User: A methionine on one of the target's loops lies against both a helix-borne isoleucine and the aromatic side chains of my 91-residue minibinder. The target is the flagellar assembly factor FliW from Paenibacillus.

Target: MKTERLEEVEIPRESILRFELGLPGFENLRSFALIQMAEDSDIRTLQSLEESHISFLVSSPFIFHPQYEFDLPEPVQEELELNGEEDLEILAILNVPGDISKATINLLAPLIVNKNNGKAKQYILRSNEYSPRHPIMKPDQIATNIGGGE

Starting binder: MRERDKFMSGEDRVRLAIIQLLVEFALNEAQYAESKEEVERIINEILSKFAEEYGFSWEIFVNEKKERVRVRAYDEEGNLLFKQSRRLIRR

Co-folded model of the target and the binder:
Amino acid sequence: MKTERLEEVEIPRESILRFELGLPGFENLRSFALIQMAEDSDIRTLQSLEESHISFLVSSPFIFHPQYEFDLPEPVQEELELNGEEDLEILAILNVPGDISKATINLLAPLIVNKNNGKAKQYILRSNEYSPRHPIMKPDQIATNIGGGE
Amino acid sequence: MRERDKFMSGEDRVRLAIIQLLVEFALNEAQYAESKEEVERIINEILSKFAEEYGFSWEIFVNEKKERVRVRAYDEEGNLLFKQSRRLIRR
């Protein structure tokens, strides 16, 4: 099932992704469109094709953390049919609460995508180095104490 | 990766991504508004909180007949950064 947003995007640049095990909390949703809503946008939408009101904002984690790295176990590589780094795309889900100054990126559980076949998986890293709620915004300058401190 | 992106600093790339996120958030918040004036108020209220910090300005175009809103974002020099639109969801 497609949404009106999919039909209204200017010349959409989309790819179809398949998550065989779904996403945590949405295990029954397996087919998604990865949509670029604005030309040249680094922020994309991962839109469920099965439930039109379910979508996630995603971005490359490397924009916010150029040093982001992890090892991907061979069983996961085999599951996704990855044959080298050229097949691989890494995305991360953005959490955008009602106060957008508190927006975060989930570096603990990246989305691993095979660009050639659309197979994808959310993989939870075993490292303690990365957070599921890593801040991406600069501190909000509207707090009175910040403005008064200088 | 676009040709332009390989000449952009890491800080500029992060800033652009944040502005894109802010505009997406503002459009999402405004999509259920019941009038052109309320659409503009919501978008202006959200974006004005971050405009100085992230160095951008914007224009809002509401087409009530087609039930669409578009935002164009500009850098401090007036160059167009991007444009993005959203269908308005009315009753």

Reply: That is the target's M137, which meets binder helices 2 and 3. All structures and effects here are computed, with no experimental confirmation. Each step mutates the reference, the best binder so far.

User: What do D12→E, E53→Q and K83→R do to affinity?

Reply: They leave predicted affinity about the same. On helix 3, Q53 rests against the target's K138 and hydrogen-bonds to the P139 backbone, where E53 only grazes K138. Positions 12 and 83 contribute little contact either way. The starting binder remains the reference.

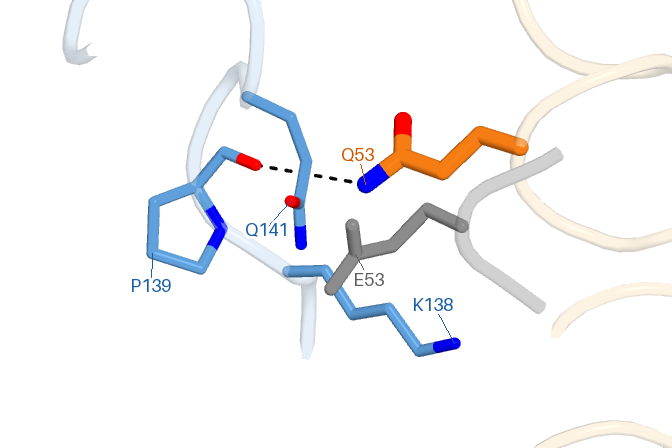
E53→Q near target K138, P139 and Q141, with the old side chain gray, the new one orange and target residues blue. Each close-up shows one of several predicted models, with close polar atoms joined by dashes; a bond that most other predictions lack is treated as absent in the text.

User: Do R2→K and E24→M leave binding intact?

Reply: Yes, essentially untouched in the prediction. M24 on helix 2 extends a contact with the target's L57 to its greasy neighbours M37 and I43, while the binder's loop residue 2 loosens against target D40. Neither is kept.

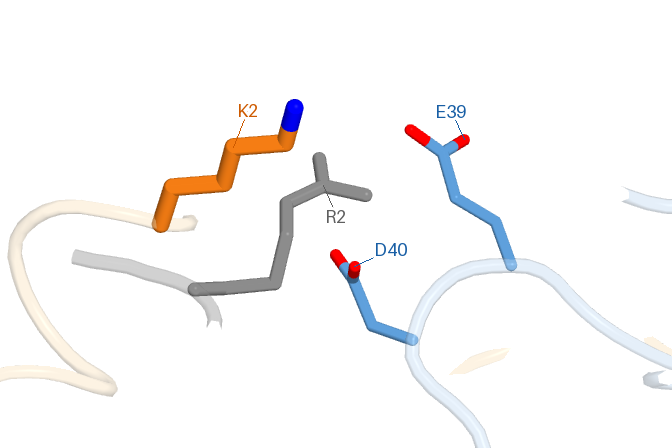
R2→K near target E39 and D40, with the old binder laid onto the new pose.

User: Characterise the outcome of R13→K, N28→S and K83→R.

Reply: Predicted binding is unchanged, as is the reference. R13 on helix 2 forms a salt bridge with the target's D42 and leans on I63. Lysine loses the bridge but keeps the positive charge, which may suffice. The other two positions are peripheral.

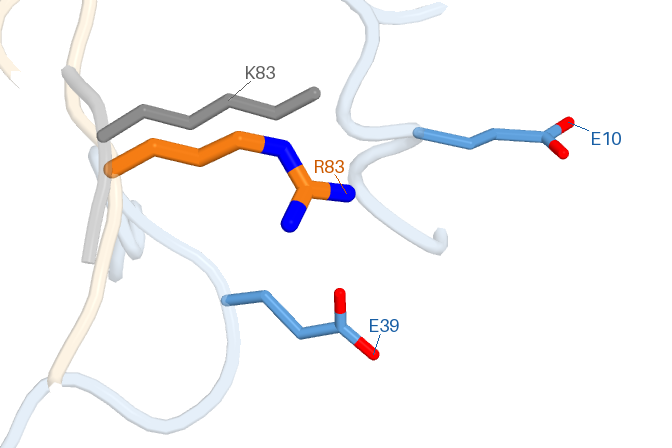
K83→R near target E10 and E39.

User: How do A17→E and E53→G affect affinity?

Reply: They sharply reduce predicted affinity, leaving no reliable pose. A17 on helix 2 sits against the target's F64, where a larger, charged side chain probably fits poorly. Glycine may also destabilise helix 3. Both are dropped.

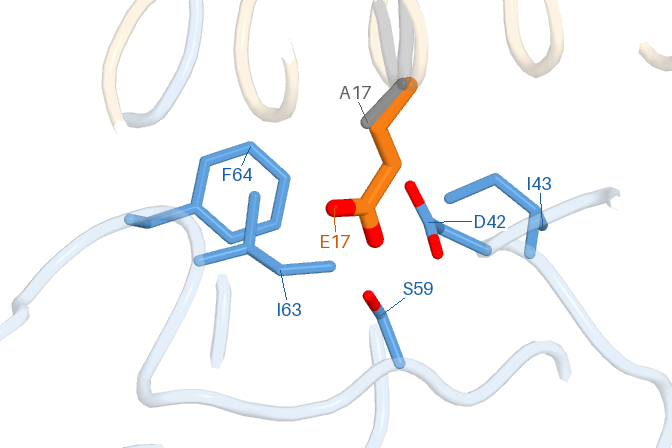
A17→E laid onto the earlier pose, near target D42, I43, I63 and F64.

User: Does binding survive R13→A, V14→E and R87→K?

Reply: It is predicted to weaken, so the reference stays. A13 loses the bridge to the target's D42, and E14 keeps valine's contact with F64 but not I63. Removing a positive charge and adding a negative one plausibly suits this acidic target poorly. Position 87 makes no lasting contact.

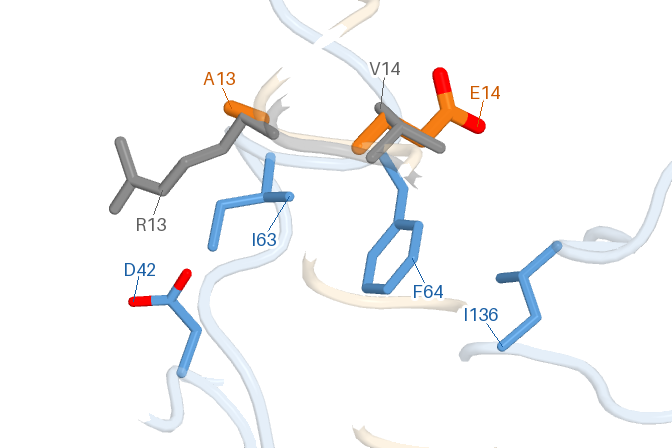
V14→E and R13→A near target D42, I63 and F64.

User: Describe the outcome of I18→L, L22→Q and E53→N.

Reply: Predicted binding is impaired, and the pose shifts. On helix 2, L18 adds the target's I100 and I136 to its M137 contact, and N53 reaches the T144 backbone. But Q22 sets a polar amide against I100, perhaps a poor substitute for leucine. The binder also loses Q20's bond to the D42 backbone and F25's contact with V96. None is kept.

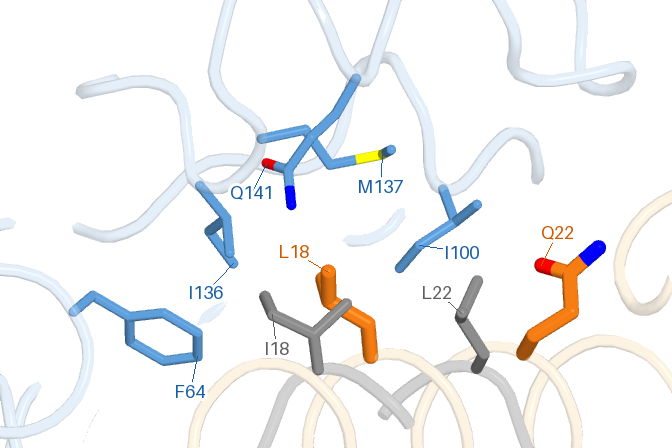
I18→L and L22→Q near target I100, I136 and M137.

User: What happens to affinity with R2→K and Y54→D?

Reply: Predicted affinity falls steeply, with no credible pose, and both are discarded. Y54 on helix 3 covers the target's M137 and bonds to the K138 backbone. A short, charged aspartate cannot supply that surface. Since K2 is tolerated in an earlier step, D54 is the likelier cause.

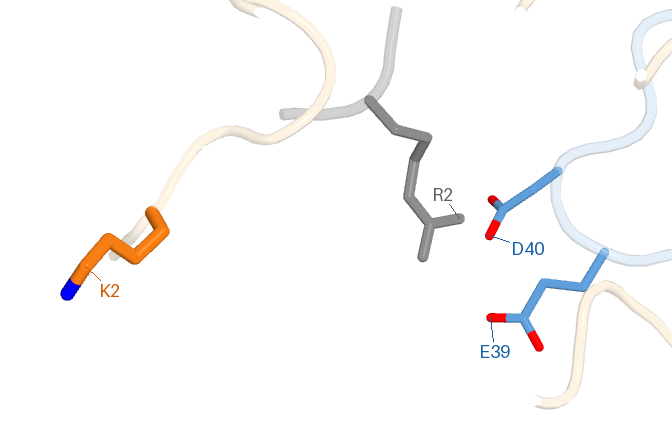
R2→K laid onto the earlier pose, near target E39 and D40.

User: Do L21→Q, E53→S and Y54→F preserve binding?

Reply: No, predicted binding is severely impaired and the pose is uncertain. L21 on helix 2 lies against the target's I43, a nonpolar setting that probably disfavors glutamine. F54 keeps the ring but lacks the hydroxyl, and S53 shortens its neighbour. Their effects cannot be separated, and the reference stands.

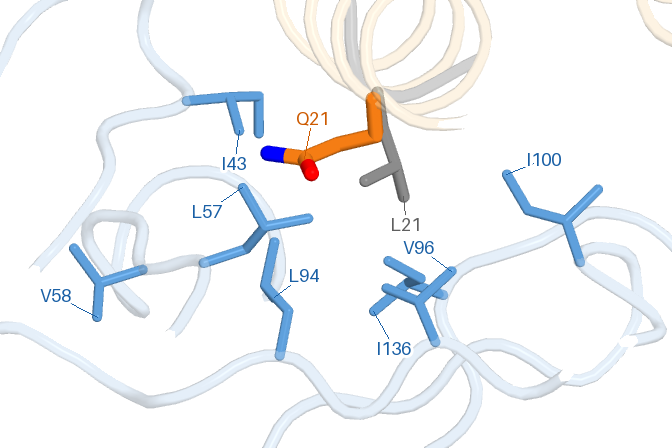
L21→Q laid onto the earlier pose, near target I43, L57, L94 and V96.

User: Characterise the outcome of V14→K and K65→E.

Reply: Predicted binding improves, making this the new reference. K14 still touches the target's F64 but gives up I63, while loop position 65 has no stable contact before or after. The contacts don't explain the gain. Charge may, since E14 has the same F64 contact in a weaker variant, but neither mutation is tested alone.

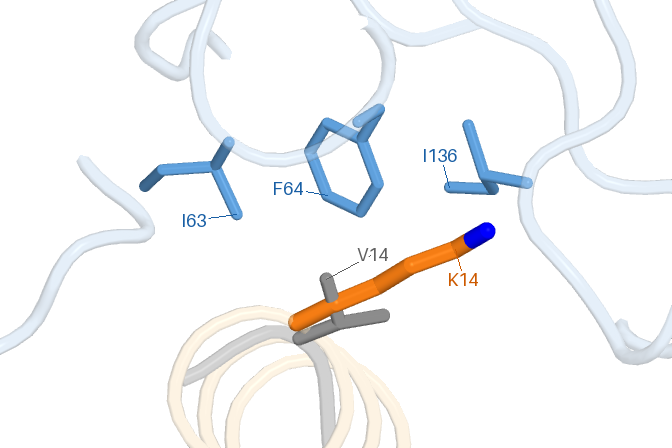
V14→K near target I63, F64 and I136.

User: What do R13→K, Q20→Y and L21→W do to affinity?

Reply: They greatly reduce predicted affinity, and no dependable pose emerges. Q20 on helix 2 hydrogen-bonds to the target's S41 and the D42 backbone, next to L21 on I43. Large rings probably crowd this spot and forfeit those bonds, whereas K13 is tolerated earlier. All are dropped.

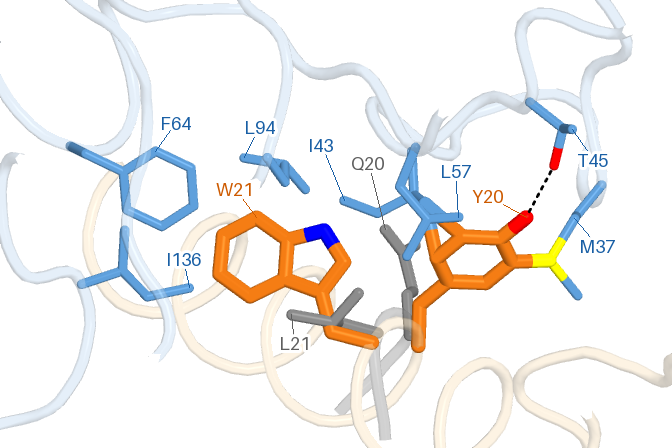
L21→W and Q20→Y near target M37, I43, L57 and L94.

User: Do E29→Q and E53→Q leave binding intact?

Reply: Yes, predicted binding hardly moves. Position 29 stays clear of the target. E53 rests on the target's K138 in this reference, and Q53 only brushes K138 and Q141, without the backbone bond seen earlier. The reference holds.

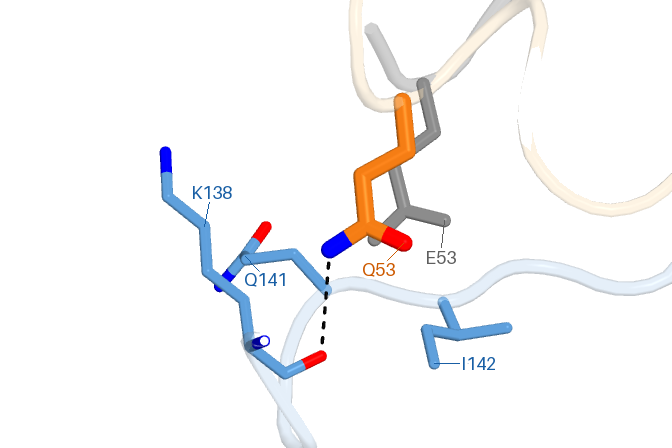
E53→Q near target K138, Q141 and I142.

User: Describe the outcome of R13→Y, Q20→W and F25→W.

Reply: Predicted binding is drastically impaired, without a trustworthy pose, so none is kept. Tyrosine removes the charge facing the target's D42, and W20 replaces the amide that bonds to S41. F25 on helix 2 already fits against target V96 and I100, where tryptophan may be too bulky.

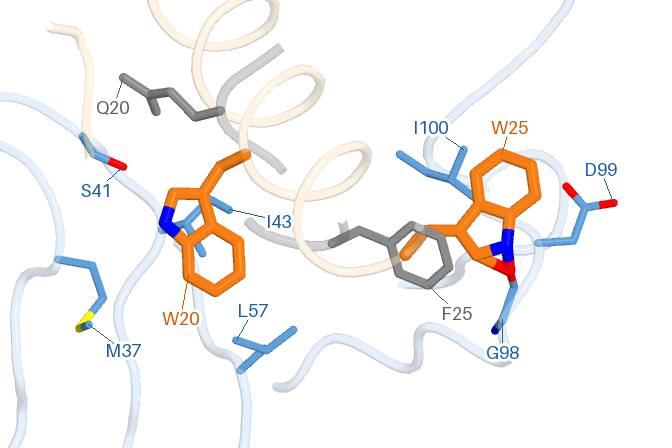
Q20→W and F25→W near target S41, I43, L57 and I100.

User: How do N28→T, E53→Q and F82→H affect affinity?

Reply: They raise predicted affinity, and this becomes the reference. Q53 keeps the contact with the target's K138 and bonds to the K138 and P139 backbone; unlike glutamate, its amide can donate hydrogen bonds. H82 on strand 3 now grazes target A38 and S41, T28 makes no lasting contact, and the binder's Q84 leaves M37. Earlier Q53 variants bring no gain, so the credit belongs to the combination.

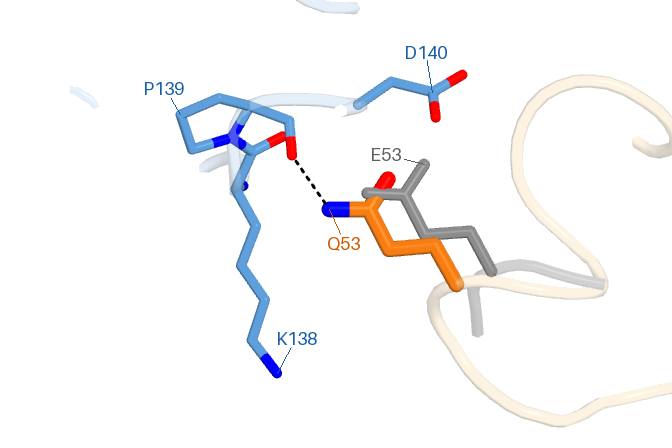
E53→Q near target K138, P139 and D140.

User: Does binding survive R13→K and Q53→E?

Reply: Yes, it is predicted to stay about level, and the reference remains. K13 loses the bridge to the target's D42, and E53 loses the backbone bonds while still touching K138. Neither interaction appears essential.

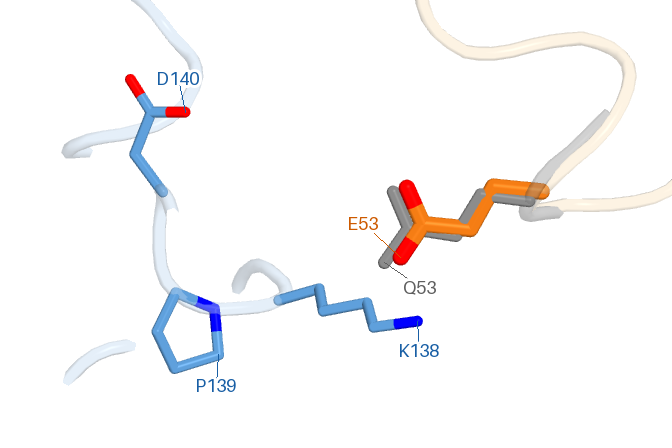
Q53→E near target K138, P139 and D140.

User: Characterise the outcome of R13→F and Q53→R.

Reply: Predicted binding is impaired. R53 gains a salt bridge with the target's D140 and keeps the K138 backbone bond, though not the one to P139. F13 loses the D42 bridge and scarcely reaches I63. Unlike lysine, it also loses the charge, which may outweigh the new bridge. Neither is kept.

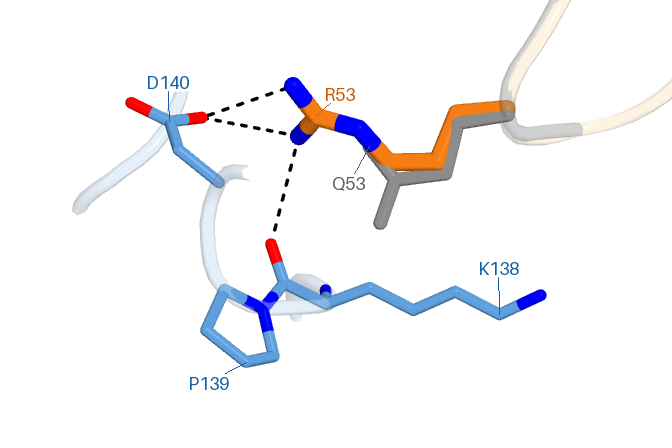
Q53→R near target K138, P139 and D140.

User: What do R13→E and I89→T do to affinity?

Reply: They reduce predicted affinity by a large margin. E13 replaces the bridge to the target's D42 with a like charge, and repulsion is the probable cause, since loop position 89 has no stable contact either way. The pose shifts, and the binder's E24 loses the salt bridge it makes with target R5 in the reference. Both are dropped.

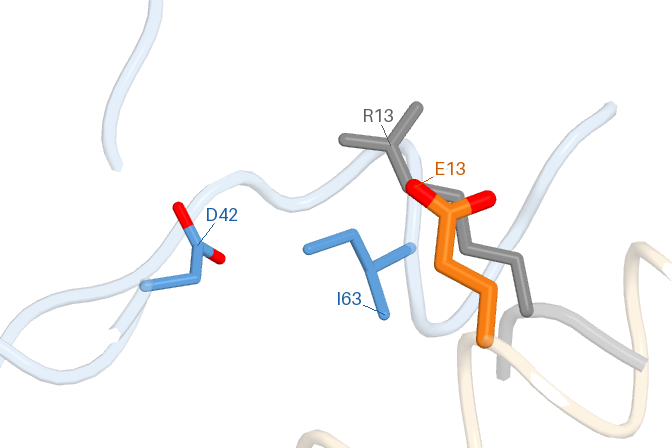
R13→E near target D42 and I63.

User: Which design is best overall?

Reply: The one carrying V14→K, N28→T, E53→Q, K65→E and F82→H. It has a confidently modelled interface and is predicted to bind far better than the start.

Final binder: MRERDKFMSGEDRKRLAIIQLLVEFALTEAQYAESKEEVERIINEILSKFAEQYGFSWEIFVNEEKERVRVRAYDEEGNLLHKQSRRLIRR

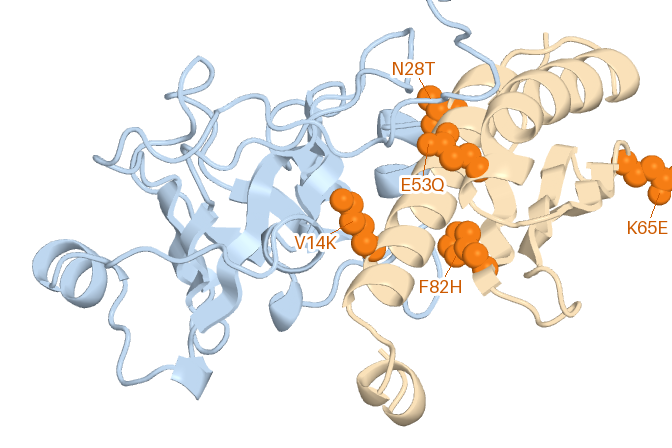
The whole final complex, with the target pale blue, the binder pale orange and side chains that differ from the start as orange spheres.

User: What does this target want from a binder?

Reply: The predictions favor a nonpolar core on binder helices 2 and 3: small A17 against the target's F64, aliphatic I18, L21 and L22 against M137, I43 and I100, and aromatic F25, F50 and Y54 over V96, I100 and M137.

Around that core, they favor arginine or lysine at binder position 13 near the target's D42, lysine at 14 beside F64, and the amide of Q20 for S41 and the D42 backbone. Position 53 accepts glutamine or glutamate against the target's K138, and 24 accepts glutamate or methionine against L57.

With the caution that mutations always come in groups here, the predictions disfavor losing the positive charge at 13, acids at 13, 14, 17 or 54, polar replacements at 21 or 22, and larger rings at 20, 21 or 25.